# Shaping a minibinder against a YlxR family protein

The surface our binder covers is rich in positive charge. Arginines and a lysine surround a loop containing glycine and proline, whose backbone is open to hydrogen bonding. It belongs to a YlxR family protein from the Terrabacteria group.

Target sequence: MAPRTGPERTCVGCRTSGSKLDLIRIVRTPHGEVRVDATGRAPGRGAYVHADRACATAAIAHGSLARSLRVGLRAEEAARLGNEIEREIERDVRR

Our starting minibinder, 92 residues long: PSERFKELKELFDEFDQDLFYQILNAVIGYLKGEYPSREAAIEAALDIIEEYIDNGIGEELFEELYKRYGLDPDNPEEAARVLFEIMERYLQ

A model of the two together, with the target as the first chain:
Amino acid sequence: MAPRTGPERTCVGCRTSGSKLDLIRIVRTPHGEVRVDATGRAPGRGAYVHADRACATAAIAHGSLARSLRVGLRAEEAARLGNEIEREIERDVRR
Amino acid sequence: PSERFKELKELFDEFDQDLFYQILNAVIGYLKGEYPSREAAIEAALDIIEEYIDNGIGEELFEELYKRYGLDPDNPEEAARVLFEIMERYLQ
């Protein structure tokens, strides 16, 4: 029987693992843009965070997200990403 | 030709469907002219594969890719090219 929960990923904020379905994928696109990937299927290098403000804040503030994506994030980019993740958390809760 | 693509998709379905589609979407993007070159699109596939290898994700999948296609995880550039080419040939 195939697994029902699918593959697991580690949150870069809190470093604990869980189902990919419970995590938000952040992608560095082939053009160098860093954004939320709502489909989980955008091409590019990905990193995952729990749909939780504390995990998202930790991942950005401690640099683990940028390190995992192998990208530099300027303060402005980090702020925009934080807002985008917050919106995705709100969308995920309503599901 | 289509048999190889189908076999590849079935293998990925067993382990990680999203990986298959992340690579396929890079190929589709290339065919749509969204990349400046074929090499740029292959680099997108390489970025995906390197993420998985760096994080120890899909080790069993990569063992099967090595057995069936000779794709050595210590040579991710070659793995990216071969996977890209298989999907590209199917879509053309």

Every structure and outcome here is computed rather than measured, with each mutation's effect inferred from a predicted interface.

At the outset, the binder's helix 2 lies along the target loop from G40 to P43. Binder D16 and D18 pair with target R9, K20 and R41, while acidic residues on helix 3 meet target R25, R28, R45 and R70. Each step modifies the current lead, the best design so far, and is compared with it.

## Step 1: F15Y, I48S and Y52D

Together, F15Y, I48S and Y52D are predicted to improve binding. On helix 3, I48 rests against target P43 and G44, whereas serine hydrogen-bonds to the G44 backbone. Aspartate at 52 replaces tyrosine's hydrogen bond and packing with a salt bridge to target R9. Position 15, in helix 1, hardly engages either way.

Binder A26 now reaches target P43, although D16 loses its salt bridge to target R9 and Q22 its hydrogen bond to target R25. Smaller side chains may let the loop settle closer, but we cannot credit any single mutation. All three carry forward.

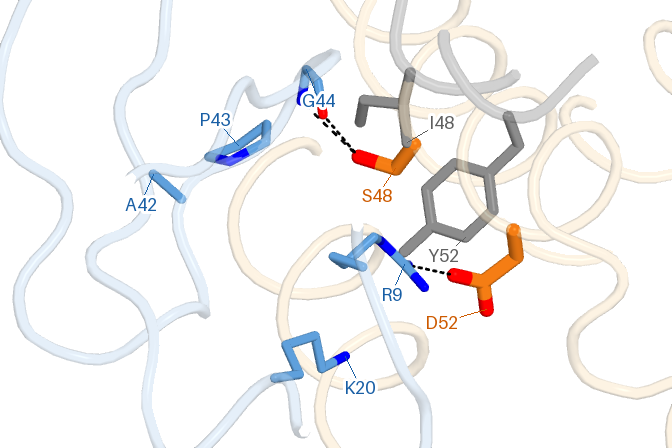
I48S and Y52D near target R9, P43 and G44, with old side chains gray, new ones orange and target residues blue. Each close-up shows one of several predicted models, with close polar atoms joined by dashes; the text follows the consensus of the predictions, so the two can differ.

## Step 2: Q22Y

Q22Y is predicted to weaken binding sharply. This helix 2 glutamine lies against target R41 and A42 and hydrogen-bonds to the G40 backbone. Tyrosine keeps those interactions and adds target K20 and R25, so the contacts do not explain the loss.

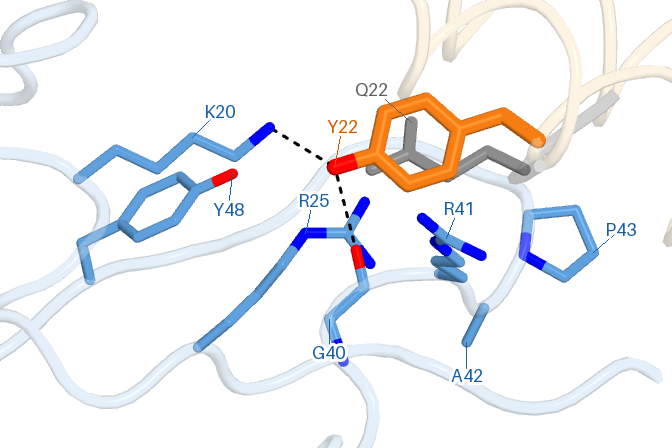
Q22Y among target K20, R25, G40, R41 and A42.

## Step 3: Y21F, A44Q and E51K

Combining Y21F, A44Q and E51K is expected to hurt badly. In the current lead, Y21 leans on target R41, A44 shares a backbone hydrogen bond with target G44, and E51 pairs with target R9 and R25. The variant cannot be placed reliably. Lysine beside those arginines could be repelled, though its effect is not isolated.

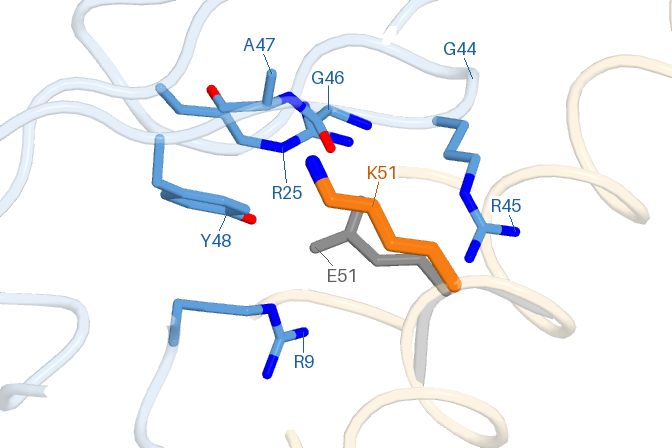
E51K near target R9 and R25, with the variant laid onto the earlier pose.

## Step 4: A26V, A44Q and S48E

A26V, A44Q and S48E are jointly predicted to be highly damaging. All three enlarge small residues that meet target P43 or G44. Crowding against that loop is plausible, but no dependable arrangement emerges to show it.

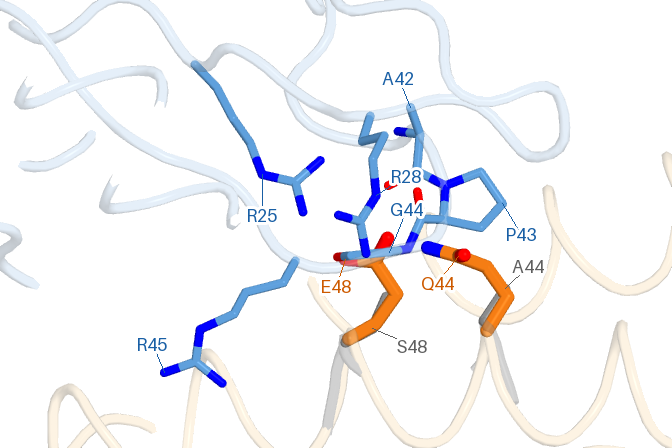
S48E and A44Q, superimposed on the earlier pose beside target P43 and G44.

## Step 5: Y21W

Y21W is predicted to be tolerated, leaving binding about the same. Both rings lie against target R41, and either flat aromatic face should suit arginine. With no clear gain, tyrosine stays.

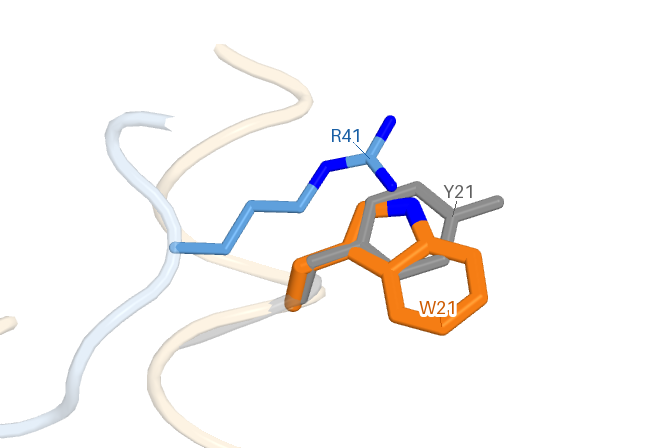
Y21W beside target R41.

## Step 6: D54Y

D54Y is predicted to impair binding. The helix 3 aspartate forms a salt bridge with target R45, while tyrosine finds no lasting partner. Binder E50 picks up that arginine, apparently without making up the difference.

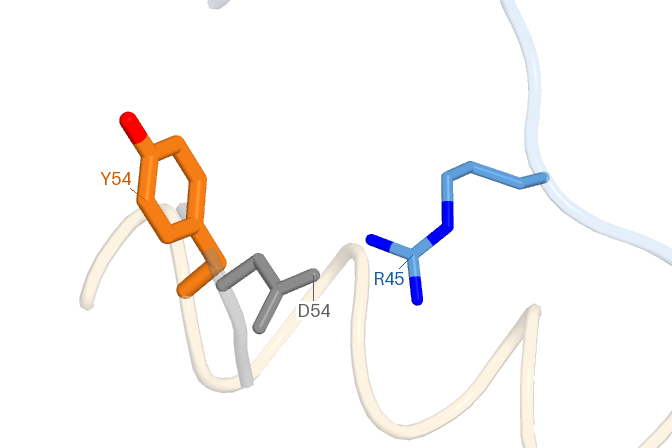
D54Y beside target R45.

## Step 7: D47T, S48V and E51L

The trio D47T, S48V and E51L is predicted to diminish binding greatly. Threonine still touches target R45, but valine gives up serine's hydrogen bond to target G44, and leucine holds none of glutamate's contacts. Binder A26 and A44 also lose their contacts with the target loop, suggesting a poorer fit there.

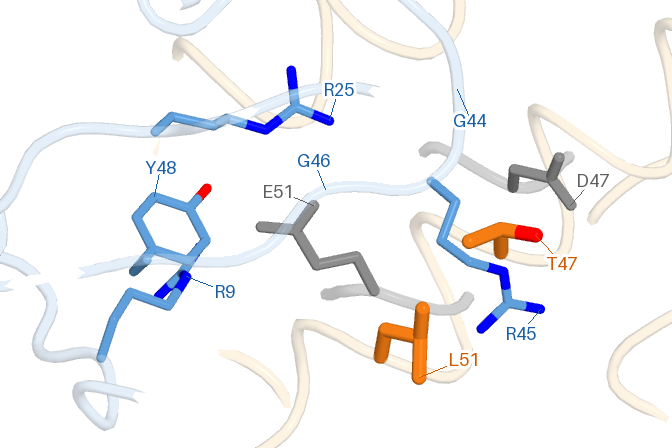
E51L and D47T with target R9, R25, G44 and R45.

## Step 8: D16E, A44G and E51D

As a set, D16E, A44G and E51D are expected to hurt. The longer E16 gains a salt bridge to target K20, and glycine preserves the backbone bond to target G44. The shorter D51 still bonds to the target G46 backbone but no longer reaches R9, R25 or Y48. We cannot separate these effects.

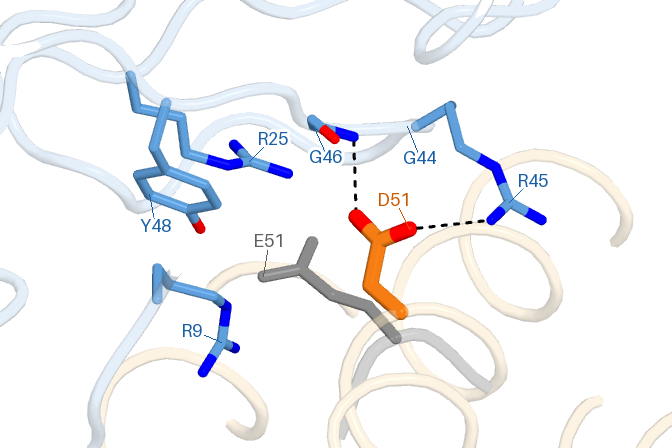
E51D with target R9, R25, G46 and Y48.

## Step 9: A26R, D52A and I57V

With A26R, D52A and I57V, binding is predicted to weaken severely. The original residues meet target P43, R9 and P7, respectively, and the variant's placement is uncertain. Removing an acid while adding a bulky positive residue probably suits this basic surface poorly.

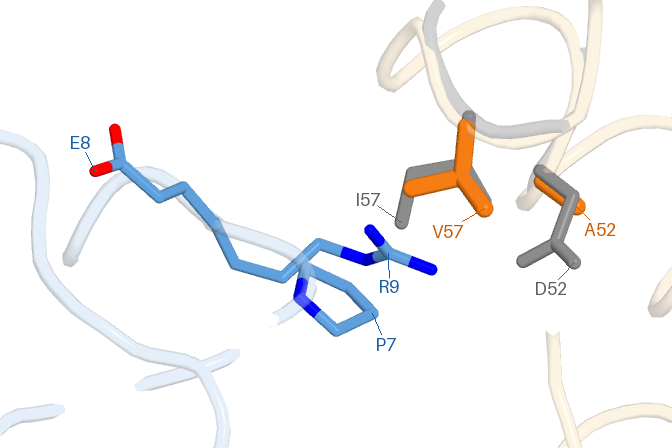
I57V and D52A, overlaid on the earlier pose near target P7, E8 and R9.

## Step 10: Y21N, A26L and E51R

Y21N, A26L and E51R together are predicted to impair binding heavily. They remove the ring beside target R41, add bulk at target P43 and reverse a charge facing target R9 and R25. Any of these might contribute, and the modelled complex is too uncertain to supply new contacts.

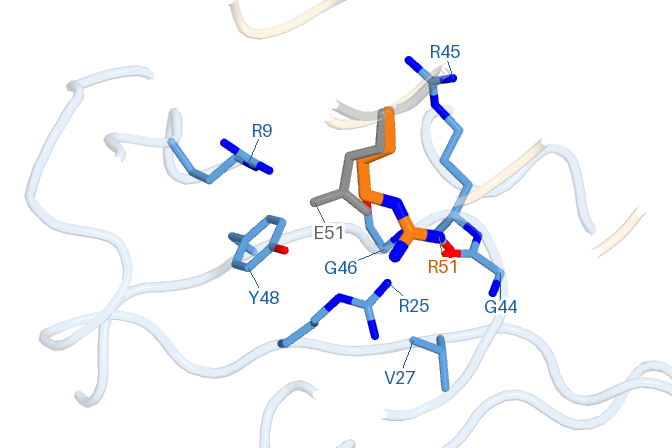
E51R, placed on the earlier pose near target R9, R25 and Y48.

## Step 11: E51A

E51A is predicted to boost binding. Glutamate makes salt bridges with target R9 and R25 and hydrogen bonds with target G46 and Y48, while alanine simply rests on target R45. Elsewhere, binder N55 loses contact with target R9, but D16 regains that arginine, D18 packs against target R41 again, and Q22 recovers its hydrogen bond to target R25.

Perhaps, with D52 present, E51 competes for arginines that other binder residues can serve better. E51A joins the current lead.

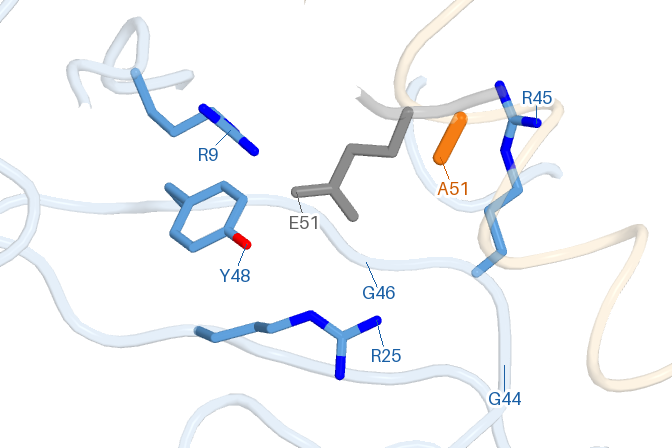
E51A with target R9, R25, R45 and Y48.

## Step 12: Q22M

Q22M is predicted to diminish binding. Methionine still lies against target R25 and R41, but loses glutamine's hydrogen bonds to R25 and the G40 backbone, along with its A42 contact. Taken with Q22Y, this suggests that both the size and the polarity of glutamine matter.

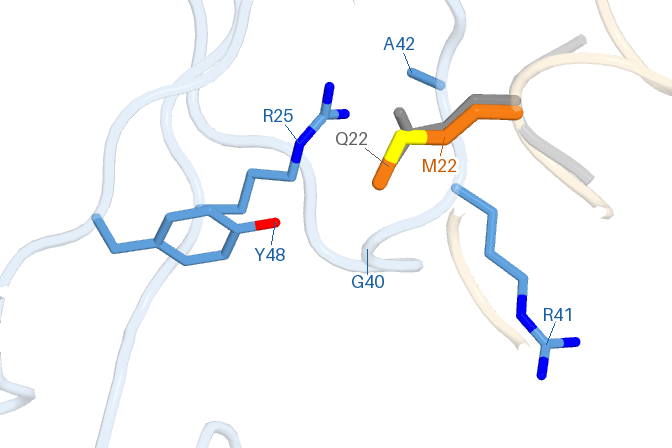
Q22M among target R25, G40, R41 and A42.

## Step 13: Y21R

Y21R is expected to hurt considerably. Arginine touches target R41 just as tyrosine does, but binder D18 stops packing there. Since tryptophan is tolerated, the likely problem is exchanging a neutral ring for a positive charge beside another arginine.

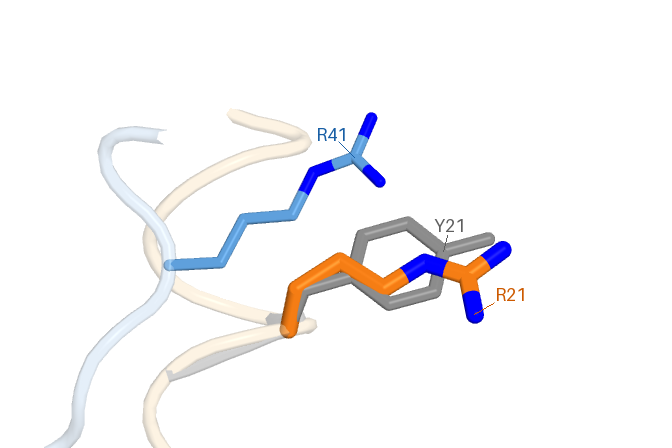
Y21R beside target R41.

## Step 14: D52E

D52E is predicted to weaken binding. Glutamate retains the salt bridge to target R9 and also reaches target R25 and Y48. These contacts alone do not account for the decline, though they resemble those of the discarded E51.

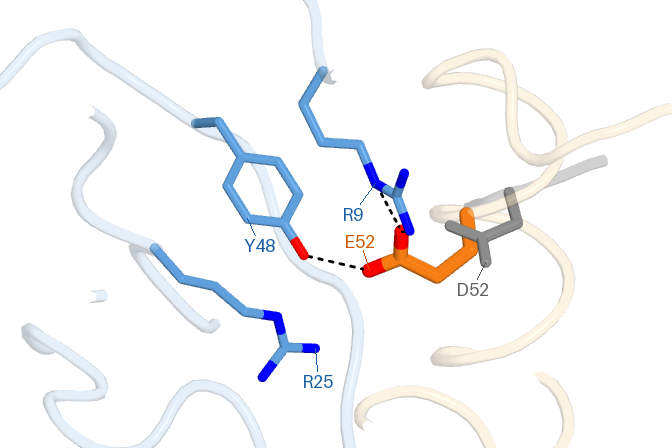
D52E with target R9, R25 and Y48.

## Step 15: D54W

D54W is predicted to be very damaging. In the current lead, aspartate bridges target R45 and R70. Tryptophan makes no stable contact, and binder I57 slips off target R9. Both aromatic replacements fare worse here, which points to a need for the charge.

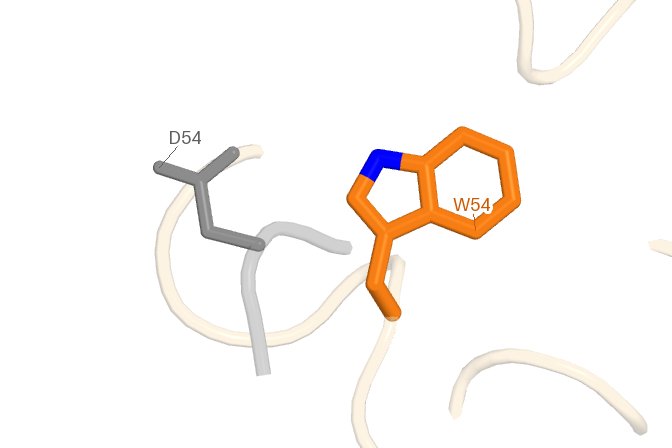
D54W, with the old binder laid onto the new pose and no target residue close enough to draw.

## Step 16: D16I

D16I is predicted to impair binding substantially. This loop aspartate pairs with target R9 and K20, whereas isoleucine only grazes target P7 and R9. Binder D52 also loses its salt bridge, so D16 may help hold target R9 in place for both acids.

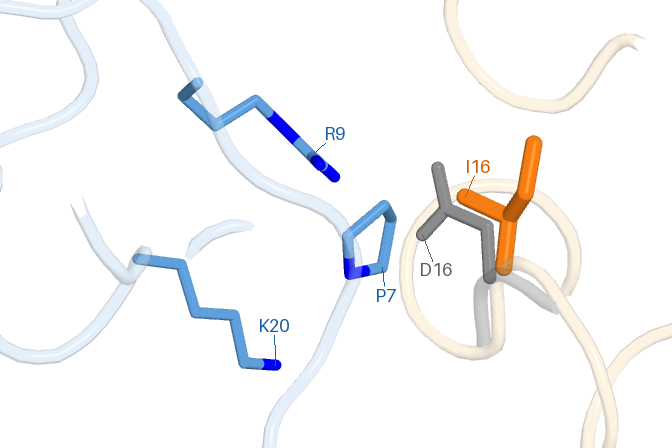
D16I near target P7, R9 and K20.

## The design with F15Y, I48S, E51A and Y52D

The best design overall carries the mutations from steps 1 and 11. They are predicted to strengthen binding greatly over the start, and the interface is modelled with confidence.

Final sequence: PSERFKELKELFDEYDQDLFYQILNAVIGYLKGEYPSREAAIEAALDSIEADIDNGIGEELFEELYKRYGLDPDNPEEAARVLFEIMERYLQ

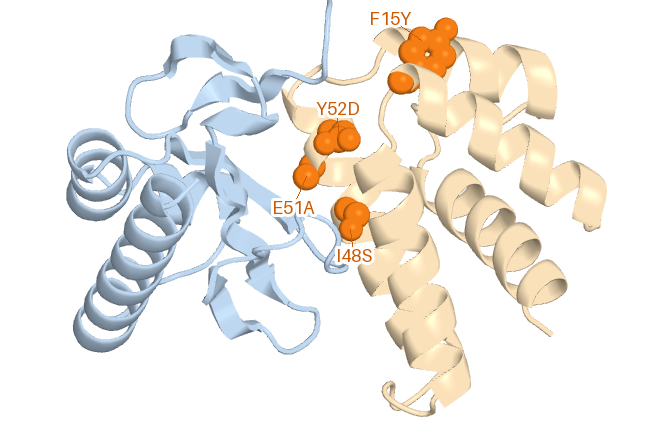
The whole final complex, with the target pale blue, the binder pale orange and side chains that differ from the start as orange spheres.

So what does this target want? The predictions favor well-placed aspartates: binder D16 facing target R9 and K20, D52 facing R9, and D54 facing R45 and R70. Binder D18 and D47 add salt bridges, though neither is tested alone. On helix 2, they favor an aromatic ring at 21 against target R41, and glutamine at 22 to hydrogen-bond with target R25 and G40.

Along target P43 to R45, the preferred binder residues are small: alanine at 26, 44 and 51, and serine at 48. Only the preference at 51 rests on a single mutation. The predictions argue against bulk beside this loop, added positive charge, and hydrophobic replacements for the aspartates at 16 and 54. They also caution against chasing extra contacts, since glutamate at 51 or 52 reaches more of the target yet fares worse than the smaller residue that is kept.